Interviewer: The target is a DUF2493 domain-containing protein from Planctomycetota: MKTIIAGSRSIARISSRRWDYDQLATILNTAIAESGFKTTEVISGGAGGPDRAGEQWAARNGVPITVIKPDWKLGRGAGLIRNRELAAVGEALIALHDGESTGTQDMIDHMKAAGRPVHVVVLTA

The starting antibody Fv is: VH: QVQLVQSGAEVKKPGASVKVSCKGSGYTFTEFFMHWVRQAPGQRLEWIGEIFPAEAVTKYNQKFKGRVTLTVDISASTAYMELSSLRSEDTAVYYCARMDTDGPVMMAFDIWGQGTLVTVSS VL: DVVMTQSPLSLPVTPGEPASISCRSSQSLVDNFGYTGLNWYLQKPGQSPQLLIYGVSNRFSGVPDRFSGSGSGTDFTLKISRVEAEDVGVYYCMQSLQVPLTFGQGTKVEIK

Computed backbone of the complex, before any changes:
């Protein structure tokens, strides 16, 4: 299935909670296994943190990647607009959530409203 | 610590230009919009414009049409606001303020610079 | 431009008493994603503005729970349940939905 791997940028930010990419790789491997999703393509939003961890997972596992980045010319809400584009392509979602991110919650809510499988991992410390 | 530190006060004559700097530290500079806001003495806050550093994409308040330019130096984590053809009405404190592209505090200014007084007098 | 109108413009209060500040916008502040782009800032004397409330009712980190925001559409309220001496300053509402971003006139809160 085409799996969106997304999450809160703050998870890898220097100014908030930080997990290095080796730790995120371990967390993501566990999340994919627990989801039961047979991921044959990764759909990524192109951000740092969880999005990048998903791209790295795809590269390590020989899985195709589709990246859809926000068009920041659209301004402050470009990330939310991009999430609609991800939802149009992705069949499932794995989300690494800091518990607070509006963008991550928006992605989760859209996929659930579409009746698509969602697996959420909350990372608060 | 997350900080925005601005350049010092400026005194200018009418018709001159001023360039105010705003250095961000303690965060990933390219993940946040940088906005500029001014406050003339005893007046309300007034938005000047915004820049997204990663792509140098700008939007301006049309009130300043043709007089304001926002730029960034990513390697220095520094934003700049240049205001040209200065008038006495441009005397104000100029602030930089950041706005997150992700997280709970979207569409609001969570960190502000200390302000830069620009005085325009003949 | 979206016009933001605050009332009152001056609000003398006795410490320990509640305070309430109204903000109206000339048009709805709800975006296409259901977010309401209405924020509140406090500018203490001699300081830069600081964020109090974002998205109508969400307290920013470190803001005391005596501050609360409410409202919808075009009509918004900031309340301070028990005013303290440190709460003096000018309160601004701001809309962040449309360019240019616009502020209210400010409400000066002071101890009488």
């Amino acid at each position: 299935m085409k799996t969106i791997i997304a999450g809160s940028r703050s998870i890898a930010r220097i100014s908030s909670r930080r997990w290095d990419y080796d730790q995120l790789a371990t967390i993501l491997n566990t999340a994919i296994a627990e989801s039961g999703f047979k991921t044959t393509e990764v759909i990524s939003g192109g951000a740092g943190g969880p999005d990048r961890a998903g791209e790295q997972w795809a590269a390590r596992n020989g899985v195709p990647i589709t990246v859809i980045k926000p068009d920041w010319k659209l301004g402050r809400g470009a990330g939310l607009i991009r999430n609609r584009e991800l939802a149009a392509v992705g069949e499932a979602l794995i989300a690494l959530h800091d518990g607070e991110s509006t963008g991550t919650q928006d992605m989760i809510d859209h996929m659930k409203a579409a009746g698509r499988p969602v697996h959420v991992v909350v990372l608060t410390a | 610590q997350v900080q925005l530190v601005q350049s010092g006060a400026e005194v200018k004559k009418p018709g001159a230009s001023v360039k105010v700097s705003c250095k961000g530290s303690g965060y990933t500079f390219t993940e946040f919009f940088m906005h500029w806001v001014r406050q003339a003495p005893g007046q309300r806050l007034e938005w000047i414009g915004e820049i997204f550093p990663a792509e140098a994409v700008t939007k301006y308040n049309q009130k300043f049409k043709g007089r304001v330019t926002l730029t960034v130096d990513i390697s220095a984590s520094t934003a700049y606001m240049e205001l040209s053809s200065l008038r006495s009405e441009d005397t104000a404190v100029y602030y930089c303020a950041r706005m997150d592209t992700d997280g709970p505090v979207m569409m609001a200014f969570d960190i502000w610079g200390q302000g830069t007084l620009v005085t325009v007098s003949s | 431009d979206v016009v933001m109108t605050q009332s009152p413009l001056s609000l003398p209060v006795t410490p320990g008493e509640p305070a309430s500040i109204s903000c109206r916008s000339s048009q709805s502040l709800v975006d296409n994603f259901g977010y309401t782009g209405l924020n509140w800032y406090l500018q203490k004397p001699g300081q830069s503005p600081q964020l109090l409330i974002y998205g109508v009712s969400n307290r920013f980190s470190g803001v005391p729970d005596r501050f609360s925001g409410s409202g919808s559409g075009t009509d918004f309220t900031l309340k301070i349940s028990r005013v303290e001496a440190e709460d003096v300053g000018v309160y601004y509402c701001m809309q962040s939905l449309q360019v240019p971003l616009t502020f209210g006139q400010g409400t000066k809160v002071e101890i009488k």

Designer: All structures and binding outcomes here are computed predictions, not measurements.

Interviewer: Take H:p.Thr28Asp + L:p.Gln98Gly, numbering each chain sequentially, with H: for heavy, L: for light and target residues unprefixed. H:Thr28 only grazes Ile14, and L:Gln98 only grazes Arg76. Can this variant out-bind its parent, the starting design?

Designer: Yes, it is predicted to, and it becomes the new parent. H:Asp28, in CDR-H1, rests against Ile14 and hydrogen-bonds to its backbone, while L:Gly98 still just brushes Arg76. Some contacts with Arg9 and Thr102 disappear. A carboxylate is a good partner for a backbone NH, which may explain the gain, but this pair cannot show which substitution is responsible.

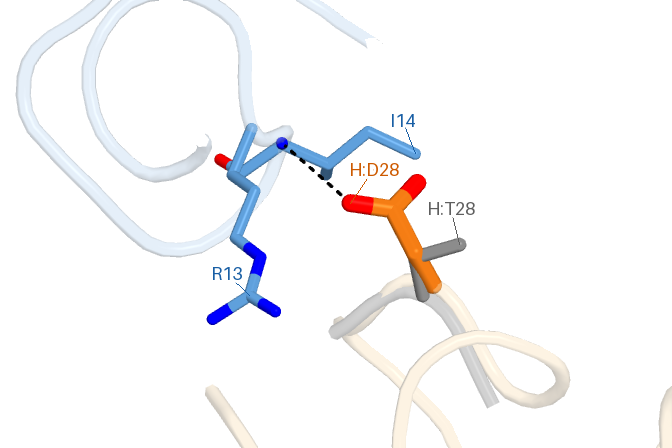
H:p.Thr28Asp beside Arg13 and Ile14, with the old side chain gray, the new one orange and target residues blue. Only one of the repeated predictions is pictured each time, with dashes for its possible hydrogen bonds; the description keeps to bonds found in a majority of the models.

Interviewer: In CDR-H3, H:Thr101 lies against Trp72, and H:Gly103 skims Ser101 and Thr102. Does H:p.Thr101Val + H:p.Gly103Asn impair binding?

Designer: Yes, predicted binding is impaired, so the parent stays. H:Val101 still meets Trp72, H:Asn103 hydrogen-bonds to Thr102, and salt bridges to Arg9 appear. However, H:Asp102 loses its hydrogen bond to Ser101, H:Pro104 leaves Glu100 and L:Tyr35 leaves Thr102. Replacing a flexible glycine may shift the loop, though either substitution could be at fault.

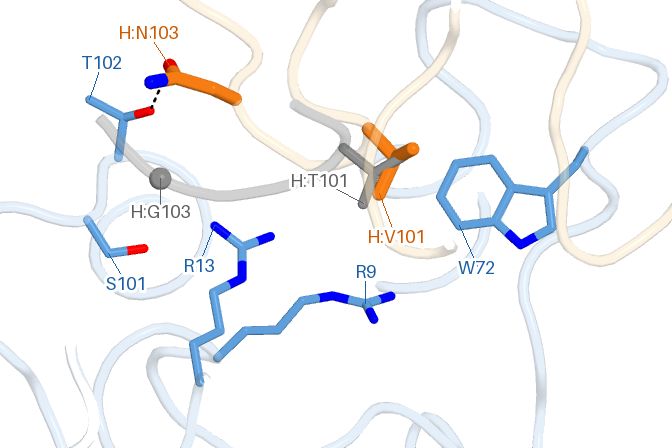
H:p.Thr101Val + H:p.Gly103Asn with Arg9, Arg13, Trp72, Ser101 and Thr102.

Interviewer: H:Phe32, in CDR-H1, sits against Arg13. Is the H:p.Phe32Gln variant predicted to bind more strongly?

Designer: No, it appears to bind far more weakly and is dropped. No reliable bound arrangement emerges, so there are no new contacts to describe. An aromatic ring offers arginine a broad, flat surface, which a flexible, polar glutamine probably cannot replace.

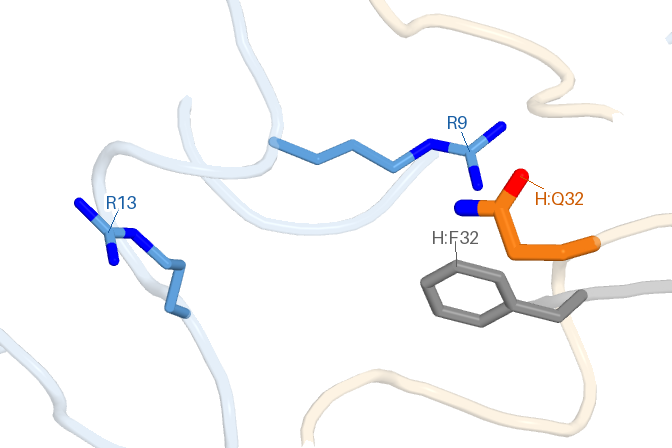
H:p.Phe32Gln with Arg9 and Arg13.

Interviewer: H:Val57, in CDR-H2, contacts Lys73. Which better describes the H:p.Val57Ile variant: a stronger binder than the parent, or a weaker one?

Designer: Neither; it is predicted to bind equivalently, and valine stays. Isoleucine reaches Trp72 as well as Lys73, and H:Lys59 gains a hydrogen bond to the Lys73 backbone. There seems to be room for the extra carbon, but the added contacts bring no evident benefit.

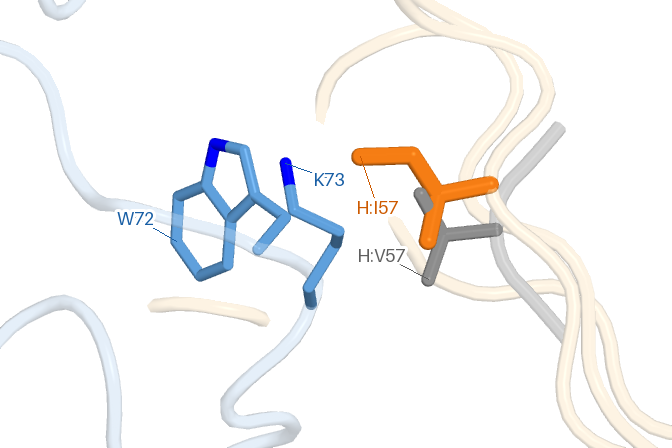
H:p.Val57Ile with Trp72 and Lys73.

Interviewer: L:Tyr35, in CDR-L1, leans on Leu80 and Thr102. Would the L:p.Tyr35Phe variant be preferred over the parent for engaging the target?

Designer: No; neither is predicted to bind better, so tyrosine remains. Phenylalanine touches the same residues, while H:Gly103 and H:Met106 regain contact with Thr102. This suggests that the hydroxyl contributes little.

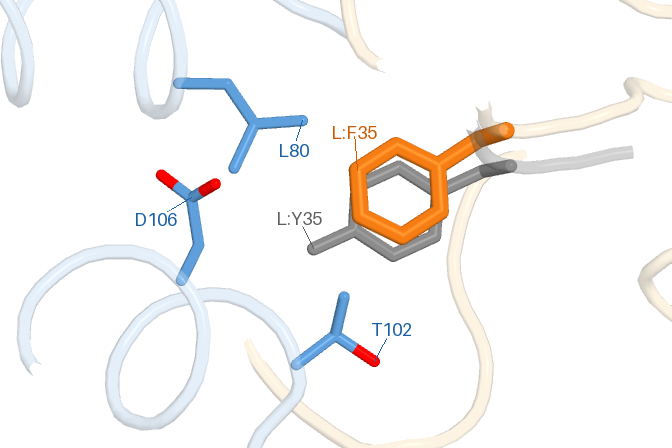
L:p.Tyr35Phe with Leu80, Thr102 and Asp106.

Interviewer: Back in CDR-H3, H:Thr101 touches Trp72, while H:Met107 has no consistent target contact. Can the H:p.Thr101Lys + H:p.Met107Asp variant out-bind the parent?

Designer: No, it falls far short in the prediction and is discarded. Its placement on the target is too uncertain to read contacts from. Lysine may be repelled by nearby arginines, or aspartate may be costly to shield from water, but the effects cannot be separated.

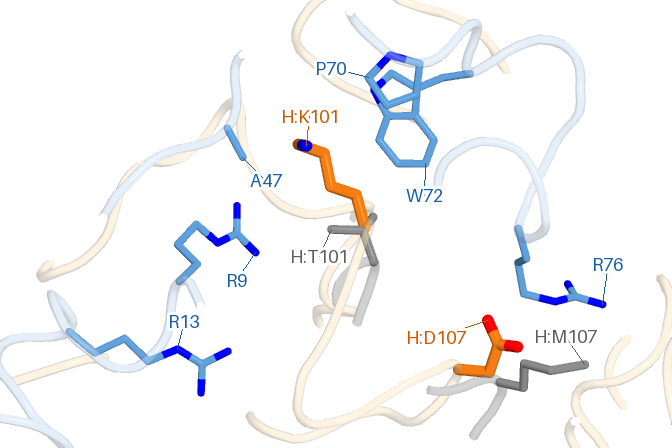
H:p.Thr101Lys + H:p.Met107Asp with Arg9, Arg13, Ala47, Pro70, Trp72 and Arg76.

Interviewer: H:p.Met107Phe replaces only that unengaged methionine. Does it impair binding?

Designer: No, it greatly improves predicted binding and is carried forward. H:Phe107 settles against Arg76, Gly77 and Leu80. Elsewhere, H:Glu31 forms a salt bridge with Arg9, and the H:Asp102 backbone hydrogen-bonds to the backbones of Thr102 and Gly103. The rigid ring probably fills space that methionine leaves loosely occupied, steadying the rest of the loop.

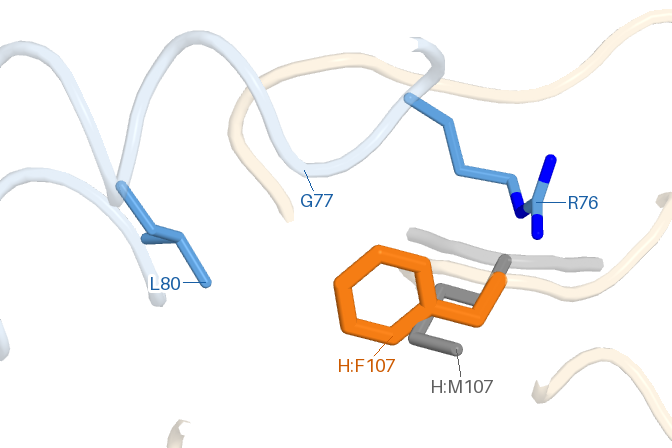
H:p.Met107Phe with Arg76, Gly77 and Leu80.

Interviewer: H:Phe52, in CDR-H2, rests on Trp72. Is the H:p.Phe52Tyr variant predicted to bind more strongly?

Designer: No, it appears to bind more weakly, so phenylalanine stays. Tyrosine keeps the Trp72 contact, but H:Glu55 loses its own, and the salt bridges from H:Glu31 to Arg9 and H:Glu50 to Arg76 break. Accommodating the hydroxyl may nudge the surrounding interface out of position.

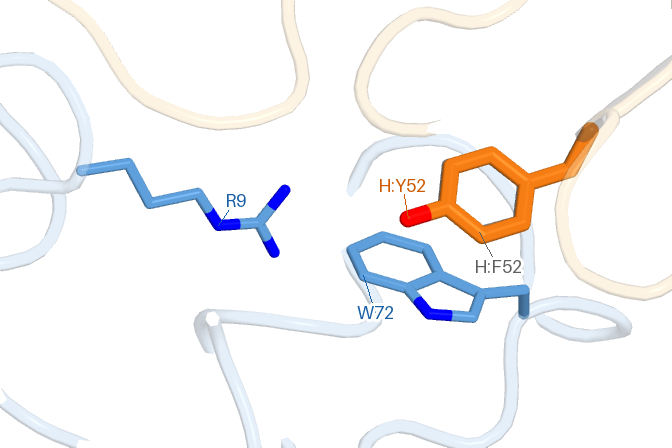
H:p.Phe52Tyr with Arg9 and Trp72.

Interviewer: L:Gly34, in CDR-L1, makes no lasting contact with the target. Is the L:p.Gly34Pro variant better described as a stronger binder than the parent, or a weaker one?

Designer: A stronger one, by prediction, and it becomes the parent. Proline only brushes Asp106, but the L:Asn32 backbone now hydrogen-bonds to Arg84, and H:Lys59 to the Leu74 backbone. Proline restricts backbone motion, so it may hold the loop in a suitable shape. The H:Glu50 bridge to Arg76 is lost here too, suggesting that it is dispensable.

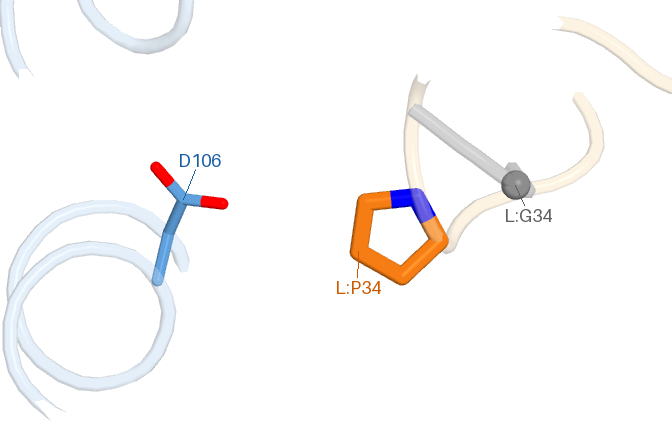
L:p.Gly34Pro with Asp106.

Interviewer: H:Thr101 still lies against Trp72. Would the H:p.Thr101Ile variant be preferred over the parent?

Designer: No; neither has the edge in modelled binding, and threonine is retained. Isoleucine touches Arg9 as well as Trp72, so a branched nonpolar residue seems acceptable. That hints that H:p.Gly103Asn is the costlier half of its pairing with H:p.Thr101Val, although both the side chain and the parent differ here.

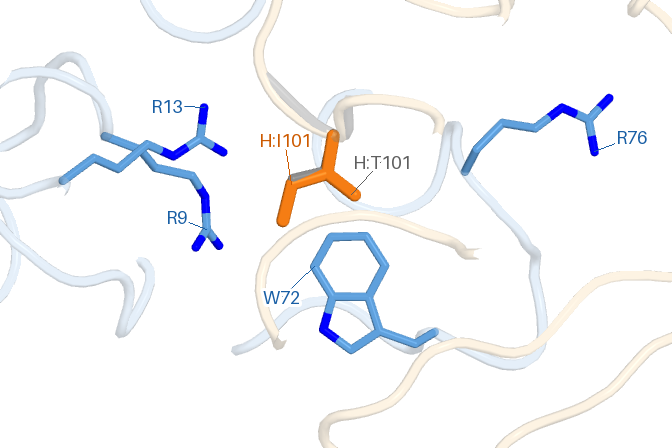
H:p.Thr101Ile with Arg9, Arg13, Trp72 and Arg76.

Interviewer: Next door, H:Asp102 lies against Arg9 and hydrogen-bonds to its backbone and to Ser101, while its own backbone pairs with those of Thr102 and Gly103. Can the H:p.Asp102His variant out-bind the parent?

Designer: No, it is predicted to fall far short, and aspartate stays. Histidine still contacts Arg9 and Gly103 and finds hydrogen bonds to Thr104 and the Gly7 backbone, but gives up those to Arg9, Ser101 and Thr102. H:Asp28 also loses hold of Arg13 and Ile14. A small, negative side chain probably fits this polar site beside an arginine better than a bulkier, mostly neutral ring.

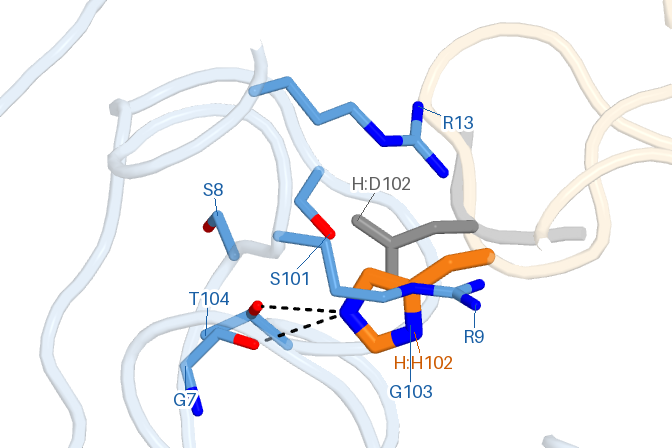
H:p.Asp102His with Gly7, Arg9, Ser101, Gly103 and Thr104.

Interviewer: H:Glu55, in CDR-H2, flanks Trp72. Does H:p.Glu55Leu impair binding?

Designer: Yes, computed binding is severely impaired, so the parent stands. Leucine also touches Trp72, so the local contact does not explain it. Farther away, the H:Glu31 bridge to Arg9 and the H:Asp102 backbone bonds to Thr102 and Gly103 vanish, although H:Glu50 regains Arg76 and H:Thr101 hydrogen-bonds to Arg9. Glutamate's charge may matter on this basic surface even without a salt bridge of its own.

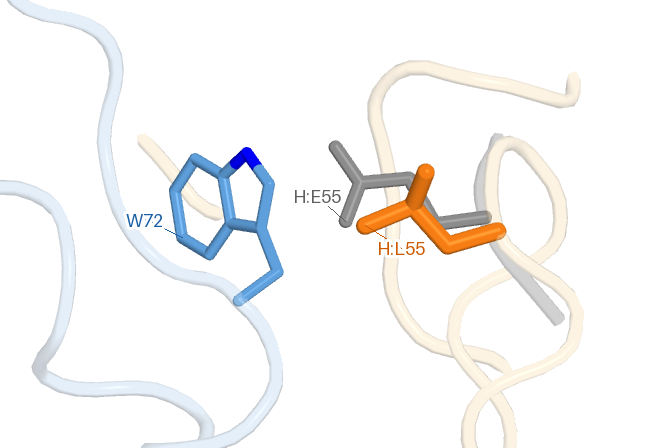
H:p.Glu55Leu with Trp72.

Interviewer: H:Asp28 contacts Arg13 and Ile14, and H:Phe107 covers Arg76, Gly77 and Leu80. Is H:p.Asp28Thr + H:p.Phe107Met, which restores both starting residues, predicted to bind more strongly?

Designer: No, it appears to bind much more weakly, and neither reversal is kept. Threonine only grazes Ile14, without the backbone hydrogen bond, and methionine reaches only Arg76. H:Glu31 loses its Arg9 bridge, and H:Asp102 its bond to Thr102. This fits the earlier gains, though it does not apportion the loss.

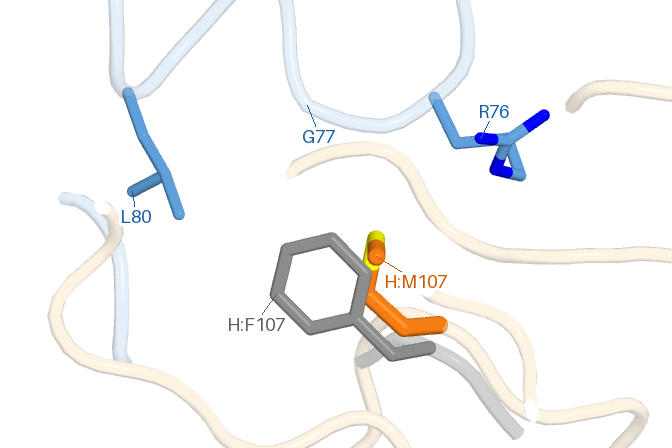
H:p.Phe107Met with Arg76, Gly77 and Leu80.

Interviewer: H:p.Asp28Ile changes just that aspartate, which touches Arg13 and bonds to the Ile14 backbone. Which describes this variant: a stronger binder than the parent, or a weaker one?

Designer: A far weaker one in the prediction, so aspartate remains. Isoleucine touches Arg13 but loses Ile14, and new contacts elsewhere with Arg9 and Lys73 do not compensate. With position 28 changed alone, the likely lesson is that it needs a hydrogen-bond acceptor, perhaps helped by negative charge near Arg13.

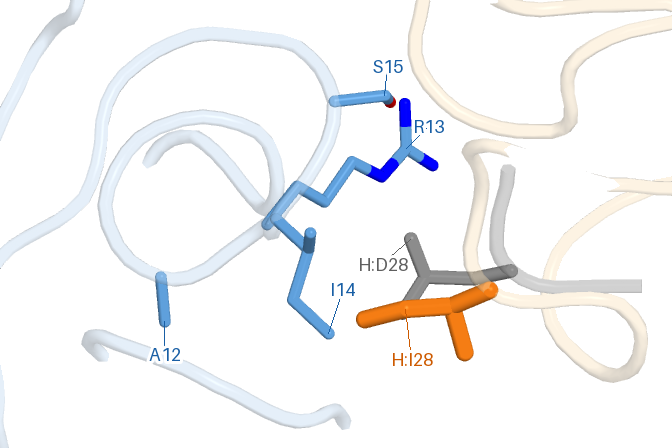
H:p.Asp28Ile with Ala12, Arg13, Ile14 and Ser15.

Interviewer: Which design comes out best overall?

Designer: The one carrying H:p.Thr28Asp + H:p.Met107Phe + L:p.Gly34Pro + L:p.Gln98Gly. It is predicted to bind far better than the start, with a confidently modelled interface. Its sequence is: VH: QVQLVQSGAEVKKPGASVKVSCKGSGYDFTEFFMHWVRQAPGQRLEWIGEIFPAEAVTKYNQKFKGRVTLTVDISASTAYMELSSLRSEDTAVYYCARMDTDGPVMFAFDIWGQGTLVTVSS VL: DVVMTQSPLSLPVTPGEPASISCRSSQSLVDNFPYTGLNWYLQKPGQSPQLLIYGVSNRFSGVPDRFSGSGSGTDFTLKISRVEAEDVGVYYCMQSLGVPLTFGQGTKVEIK

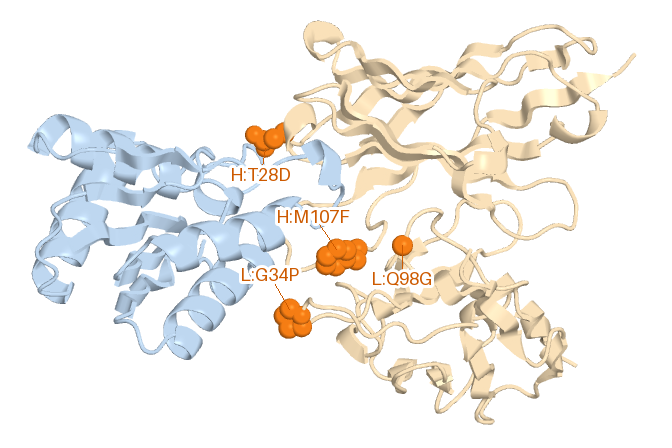
The whole final complex, with the target pale blue, the binder pale orange and side chains that differ from the start as orange spheres.

Interviewer: What does this target want from a binder?

Designer: The predictions favor acidic and aromatic residues against its arginine-rich surface. Around Arg9, Arg13 and Ile14, that means short carboxylates at H:28 and H:102 and a ring at H:32, accompanied by salt bridges from H:Glu31 and H:Asp100. Beside Trp72 they favor H:Phe52 and H:Glu55, and over Arg76, Gly77 and Leu80, a phenylalanine at H:107. Proline at L:34 appears to help through loop shape, while the contribution of L:Gly98 is unresolved.

Isoleucine at H:57 or H:101 and phenylalanine at L:35 are tolerated without predicted gain. The predictions argue against swapping the acids at H:28, H:55 or H:102 for hydrophobic or bulky residues, making H:32 or H:52 more polar, or charging H:101 and H:107 together. More tentatively, they favor leaving H:Gly103 alone.